The binder covers a largely helical surface of an RNA polymerase sigma factor from Bacteria candidate phyla, where aliphatic and aromatic side chains lie among charged ones.

Target sequence: MEQNTENLSDEEVVQKVRSFDQELYAVIVDRYQGKLLRYALSLIKDEQQSLDVVQESFIKAFVNLQGFDTKKKFSSWIYRIVHNEAMNIIKKYHKETPLLDGIDFPSDENIEDDFTKQEITDAVKKCLREIPLLYSEPLELRYVEEKSYEEISDILHIPLGTVAIRISRAKKVMKRVCQKN

The starting design, a 67-residue minibinder with three helices: PPNYSEEEKKAIKKAILAARKAARKSIDPELVWIIIYILVMGLSMLGLDEEGEEELFAEEEAEEAAE

The two are predicted to dock like this:
Amino acid sequence: MEQNTENLSDEEVVQKVRSFDQELYAVIVDRYQGKLLRYALSLIKDEQQSLDVVQESFIKAFVNLQGFDTKKKFSSWIYRIVHNEAMNIIKKYHKETPLLDGIDFPSDENIEDDFTKQEITDAVKKCLREIPLLYSEPLELRYVEEKSYEEISDILHIPLGTVAIRISRAKKVMKRVCQKN
Amino acid sequence: PPNYSEEEKKAIKKAILAARKAARKSIDPELVWIIIYILVMGLSMLGLDEEGEEELFAEEEAEEAAE
């Protein structure tokens, strides 16, 4: 038992892993595996592929750990790895159509008013699935993953001003698509 | 935006922060998206921009750290 790791920052843990104690990488896995799975699921929407993405991302982070700049936030760095892995999966196995249109639902109005909360939840789920990834990912990062605009800029590799505009537009799209469903 | 009373604004802020806590505990993407919708609507009701959101979240973190 060399050290209590609970009070170490991610960056301090990373420095120790790089230098002499590779088994401390389990601390990083414990801190991030639930968060990264949640994030990957938000992008891919497939449990098995999301588990694979998270596993590959931890491996890639470990292999490239020496290249991490400890003057930056480790959280942003590993989230970016997940983002990149998820985008590779989406491009390869899932096709995101540019015409994903959340405005016009091909739905059939059934008059079922006995199915209260379950049917409302299902309608909201459908509406949210139609929000383009361009908008849904920044909202996830901002409000669920609790990233700052600067962190989101780093994760998505886009300018800070673009983050601000995209989040503003994402809120408008979400409101428009989901308001009447 | 409607001009809410200070008591109403406090209630909206509490609802926003409760939704954030709920999101931290869930990995169900469908529930998480419902929570994001609630957060976005609540923040809009308060008329908060990016800086206002950061202040609200920073107050939450400071209160949690003080406990």

All structures and effects on binding described here are computed, and none has been measured in a laboratory. Each mutant is made from, and compared with, the best design so far, called the template.

Arg24→Glu/Val32→Tyr alters two binder helices. In helix 1, Arg24 forms a salt bridge with target Glu146 and a backbone hydrogen bond to target Arg38; in helix 2, Val32 rests on target Val144. The predicted classification is strongly affinity-reducing. The mutant cannot be placed reliably on the target. Charge repulsion, crowding by the tyrosine ring, or both may be responsible.

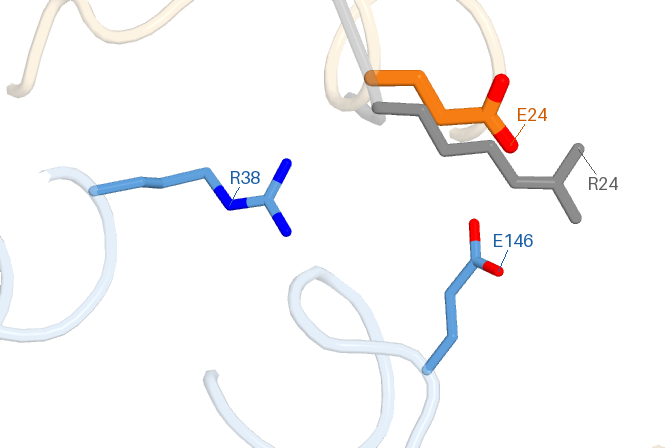
Arg24→Glu beside target Arg38 and Glu146, with the old side chain gray, the new one orange and target residues blue. The close-ups each come from a single predicted structure, whose polar contacts are dashed; the discussion ignores those that don't recur across predictions.

Ala18→Glu/Ser26→Thr changes a helix 1 residue with no steady partner and a loop residue that grazes target Arg38. Put simply, the pair is predicted to make the binder stick much more tightly, and this mutant becomes the template. Neither side chain gains a contact, although binder Pro29 now meets target Leu41 and binder Val32 meets target Arg38. The benefit may be indirect and cannot be assigned to either mutation.

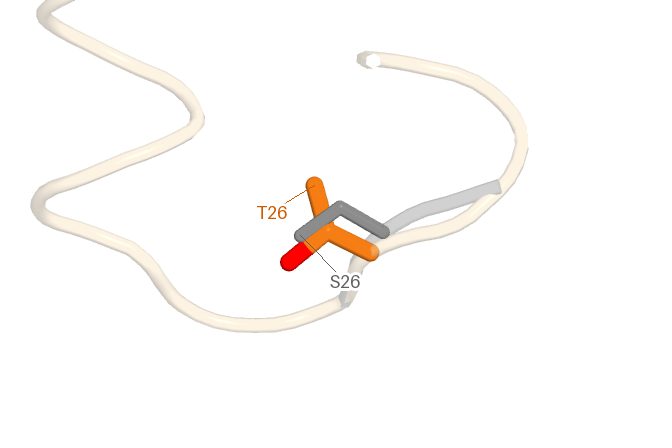
Ser26→Thr, with no target residue near enough to draw.

In Ile27→Trp/Leu43→Ile, the original loop isoleucine lies against target Leu37, Arg38 and Leu41, and the helix 2 leucine against target Tyr143. By prediction, the change likely disfavors complex formation. Ile43 keeps its partner, but Trp27 trades the two target leucines for Gly34, suggesting that a broad ring fits this aliphatic patch poorly.

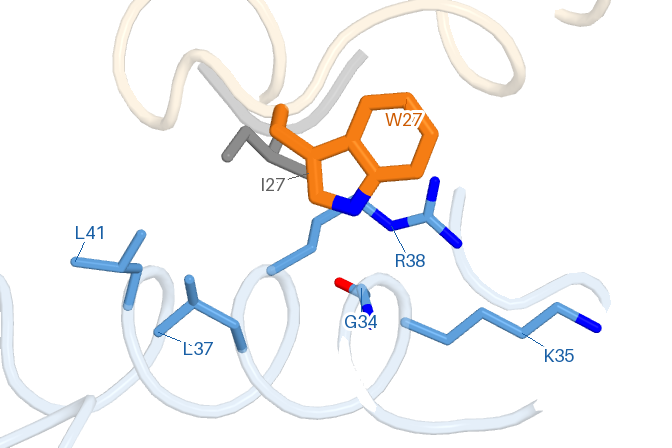
Ile27→Trp among target Gly34, Leu37, Arg38 and Leu41.

Glu50→Trp/Phe57→Ile replaces helix 3 residues that touch target Tyr149 and Tyr143, respectively. The mutant's computed affinity falls sharply. Neither replacement holds a steady contact, so helix 3 probably loses support from both tyrosines.

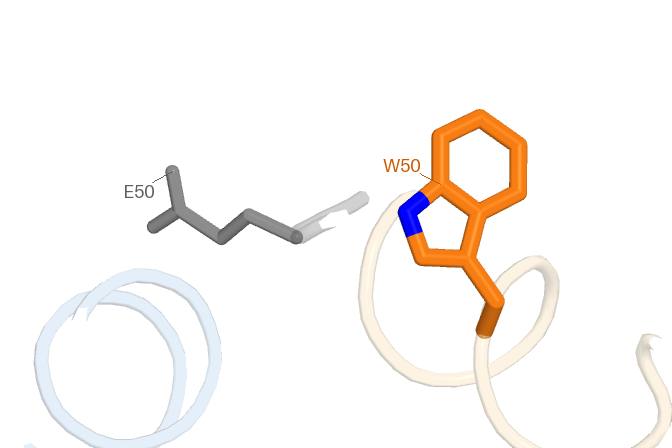
Glu50→Trp, with the old binder laid onto the new pose and no target residue near enough to draw.

Tyr37→Leu/Val40→Ile lies in helix 2, where Tyr37 touches target Met174 and Cys178, and Val40 touches target Tyr143, Lys171 and Met174. The prediction classes this mutant as affinity-reducing. These contacts all persist, and Ile40 adds target Leu139, so the contacts alone do not explain the decline.

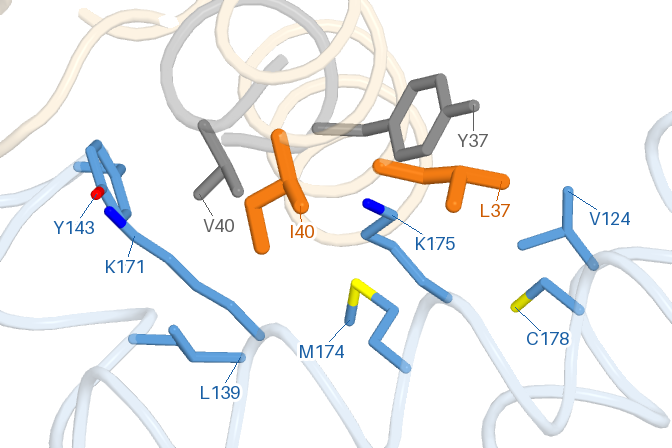
Tyr37→Leu/Val40→Ile with target Leu139, Tyr143, Lys171, Met174 and Cys178.

Ile36→Val shortens a helix 2 side chain nestled among target Leu139, Glu140, Val144 and Met174. In short, the binder is expected to stick less tightly. Valine no longer reaches Glu140 or Val144, and binder Ala23 also parts from Val144. The extra carbon of isoleucine apparently helps fill this site.

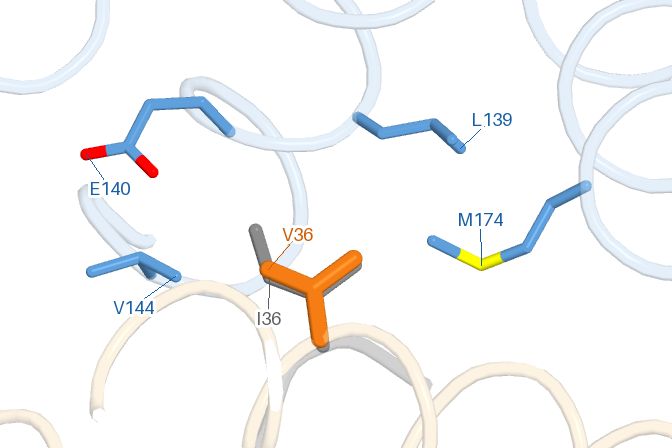
Ile36→Val among target Leu139, Glu140, Val144 and Met174.

Pro29→Val/Glu54→Phe replaces a proline that leans on target Leu41 from the start of helix 2, and a helix 3 glutamate paired with target Arg142. As modelled, this likely disfavors complex formation. Val29 touches target Leu41 and Ser42, whereas Phe54 finds no steady partner. The lost salt bridge may contribute, as may the withdrawal of binder Ile27 from target Leu37 and Leu41.

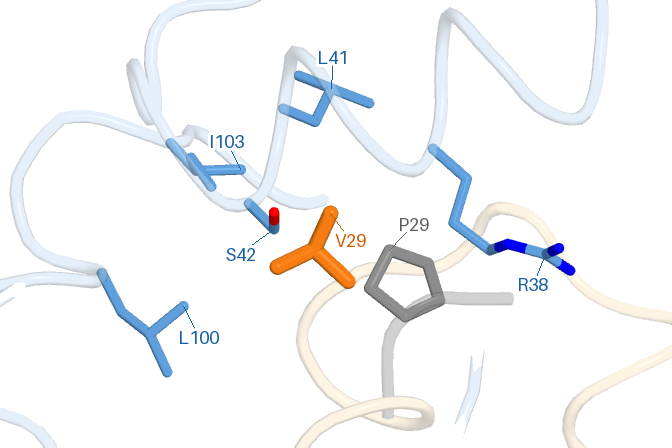
Pro29→Val near target Arg38, Leu41, Ser42 and Leu100.

Thr26→Trp/Trp33→Val changes the loop residue grazing target Arg38 and a helix 2 ring that spans target Leu128, Ile131, Ser136, Leu139 and Met174. Predicted affinity decreases greatly. Trp26 still only brushes the arginine, while Val33 retains just Leu128. A short, branched side chain probably leaves this mostly nonpolar site underfilled, though the loop mutation may share the blame.

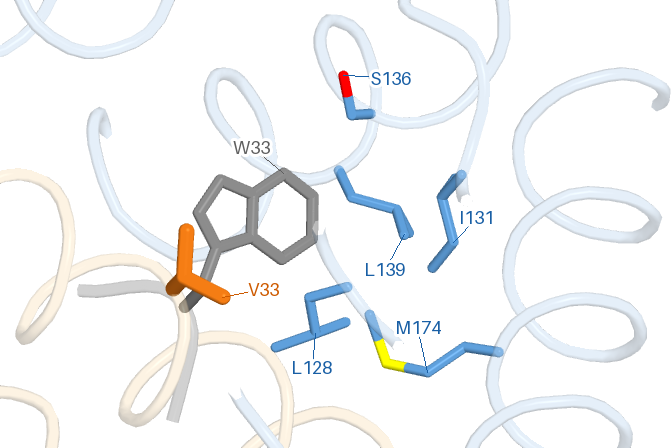
Trp33→Val with target Leu128, Ile131, Ser136, Leu139 and Met174.

Trp33→Met exchanges the same ring, on its own, for a flexible chain. The predicted classification is affinity-enhancing, and Met33 enters the template. It keeps target Leu128 and Ser136 but touches less of the surface than tryptophan does. Fit may matter more than coverage here: methionine reaches farther than valine and adapts more readily than a rigid ring.

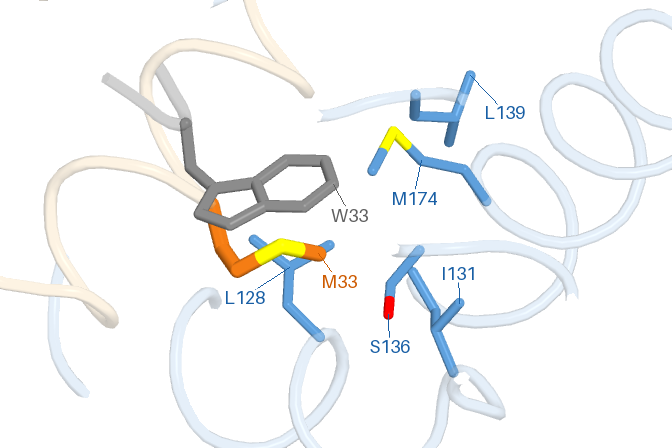
Trp33→Met with target Leu128, Ile131, Ser136, Leu139 and Met174.

Asp28→Ile alters the loop residue just before helix 2, which lightly touches target Phe105. Put simply, the binder is predicted to stick far less tightly. No dependable bound arrangement emerges. Aspartate often caps the start of a helix by accepting backbone hydrogen bonds, which isoleucine's side chain cannot do, so the damage may lie in the binder's own structure.

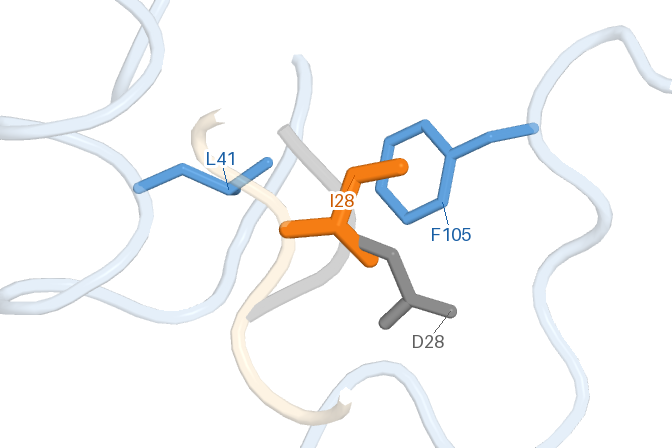
Asp28→Ile laid onto the earlier design's pose, near target Leu41 and Phe105.

In Ala23→Gly/Ser44→Asp, the original helix 1 alanine touches target Val144 and hydrogen-bonds through its backbone to target Arg38, while the helix 2 serine hydrogen-bonds to target Lys175. By prediction, the pair likely favors complex formation, and both mutations join the template. Gly23 loses the valine contact but keeps the backbone bond, and Asp44 forms a salt bridge with the lysine. That charge pair is a plausible cause, though neither mutation is tested alone.

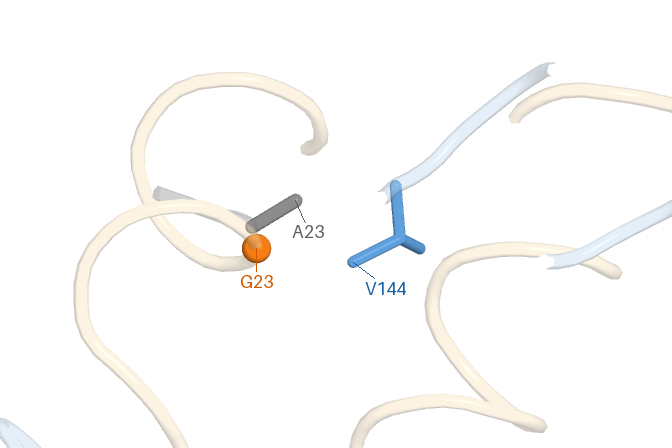
Ala23→Gly beside target Val144.

Leu39→Ile moves the branch point of a helix 2 side chain resting on target Tyr143. Computed affinity is essentially maintained, and the template keeps leucine. Isoleucine meets the same ring, which seems to accept either shape.

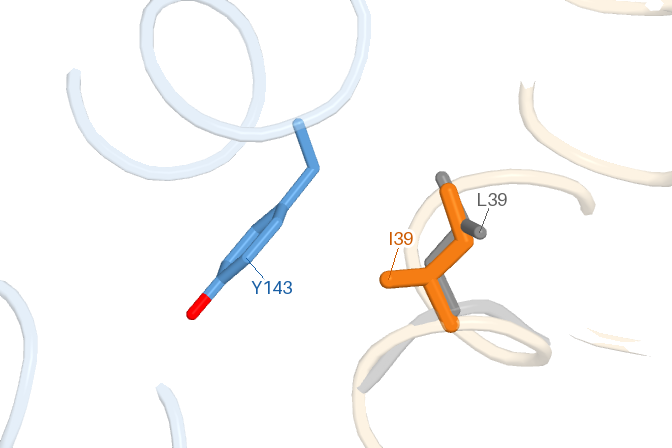
Leu39→Ile beside target Tyr143.

Ile36→Gln puts an amide where isoleucine touches target Leu139, Glu140, Val144 and Met174. The prediction classes it as affinity-reducing. Like valine, glutamine loses Glu140 and Val144, suggesting that the site needs nonpolar bulk of the proper shape as well as length.

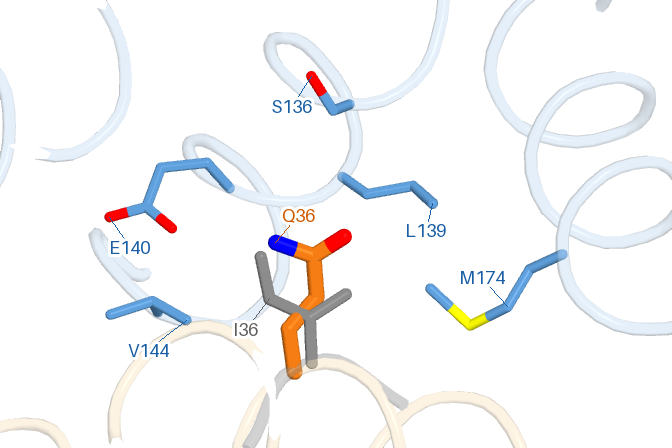
Ile36→Gln among target Ser136, Leu139, Glu140, Val144 and Met174.

Leu17→Tyr/Glu18→Leu changes helix 1, where Leu17 has no steady partner and Glu18 now skims target Phe115. In plain terms, the binder is expected to stick much less tightly. Neither new residue engages the target, the binder shifts, and its Glu30 loses a salt bridge to target Arg129. These peripheral positions may influence how the helices sit together.

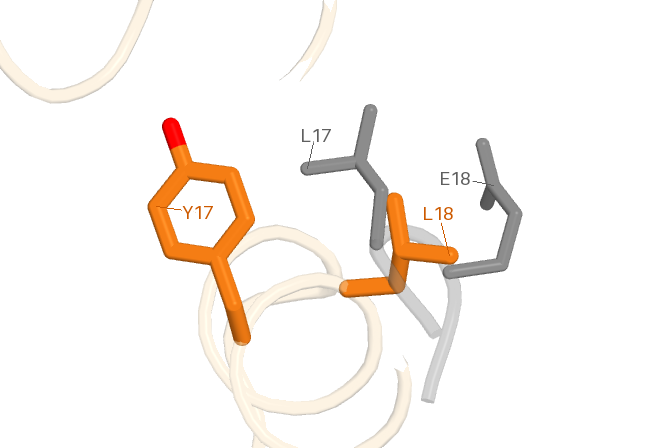
Leu17→Tyr/Glu18→Leu, with the old binder laid onto the new pose and no target residue near enough to draw.

Ala15→Gly/Arg20→His also lies in helix 1, where Ala15 makes no lasting target contact and Arg20 pairs with target Glu146. As modelled, the change likely disfavors complex formation. His20 touches the glutamate without forming a salt bridge, and glycine may also loosen the helix.

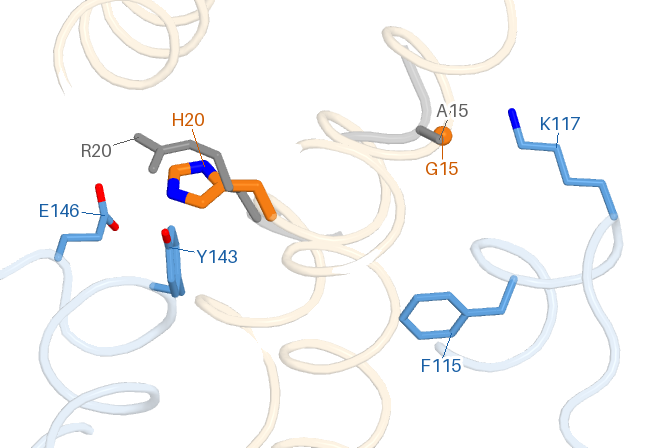
Ala15→Gly/Arg20→His with target Phe115, Lys117, Tyr143 and Glu146.

Pro29→Leu replaces a ring that now sits against target Leu41, Leu100 and Phe105. The mutant's predicted affinity drops steeply. Leu29 meets target Arg38 instead, and the binder shifts, separating its Ile27 from target Leu41 and its Glu30 from target Arg129. Proline's compact rigidity probably helps position the loop and helix, consistent with the earlier mutant containing Val29.

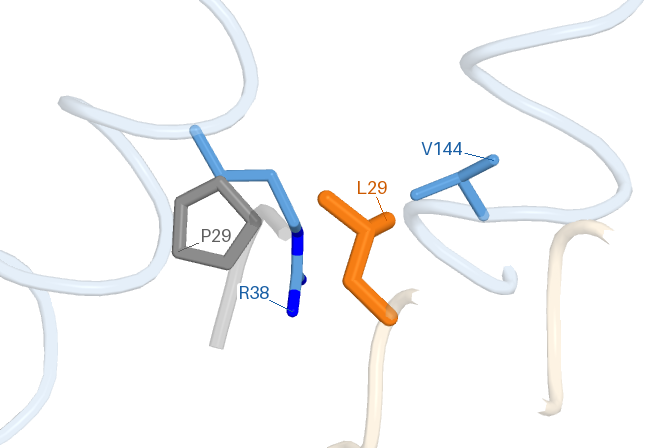
Pro29→Leu near target Arg38 and Val144, with the old binder laid onto the new pose.

The best design carries Ala18→Glu/Ala23→Gly/Ser26→Thr/Trp33→Met/Ser44→Asp. Its interface is modelled with confidence, and its predicted binding is far better than that of the starting design.

Final sequence: PPNYSEEEKKAIKKAILEARKAGRKTIDPELVMIIIYILVMGLDMLGLDEEGEEELFAEEEAEEAAE

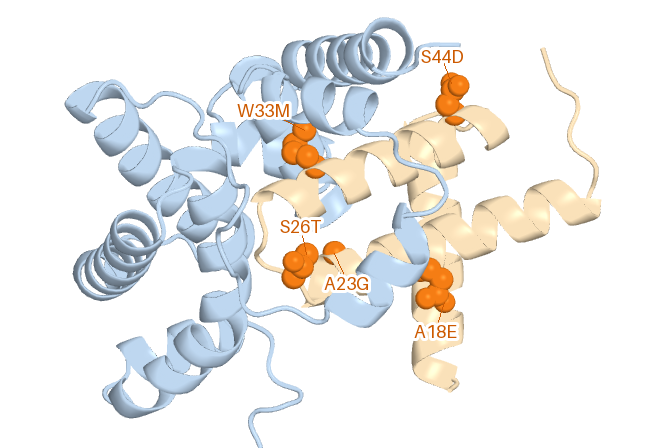
The final complex, with the target pale blue, the binder pale orange and side chains that differ from the start as orange spheres.

Against this target, the predictions favor a binder whose helix 2 presents a closely fitted nonpolar face. Flexible Met33 lies by target Leu128, Ile36 spans target Leu139 and Val144, and Tyr37 and Val40 meet target Met174. Binder Phe57 and either leucine or isoleucine at 39 cover target Tyr143, while binder Ile27 and Pro29 fit around target Leu41. Complementary charges border this core: binder Arg20 and Arg24 pair with target Glu146, and binder Glu30, Asp44 and Glu54 with target Arg129, Lys175 and Arg142, respectively.

The predictions disfavor a shorter or polar residue at binder position 36, isoleucine in place of Asp28, and loss of Pro29. Less directly, the paired mutations warn against broken salt bridges, large rings at 27 or 32, a short side chain at 33, and treating positions 17 and 18 as free to vary because they scarcely touch the target.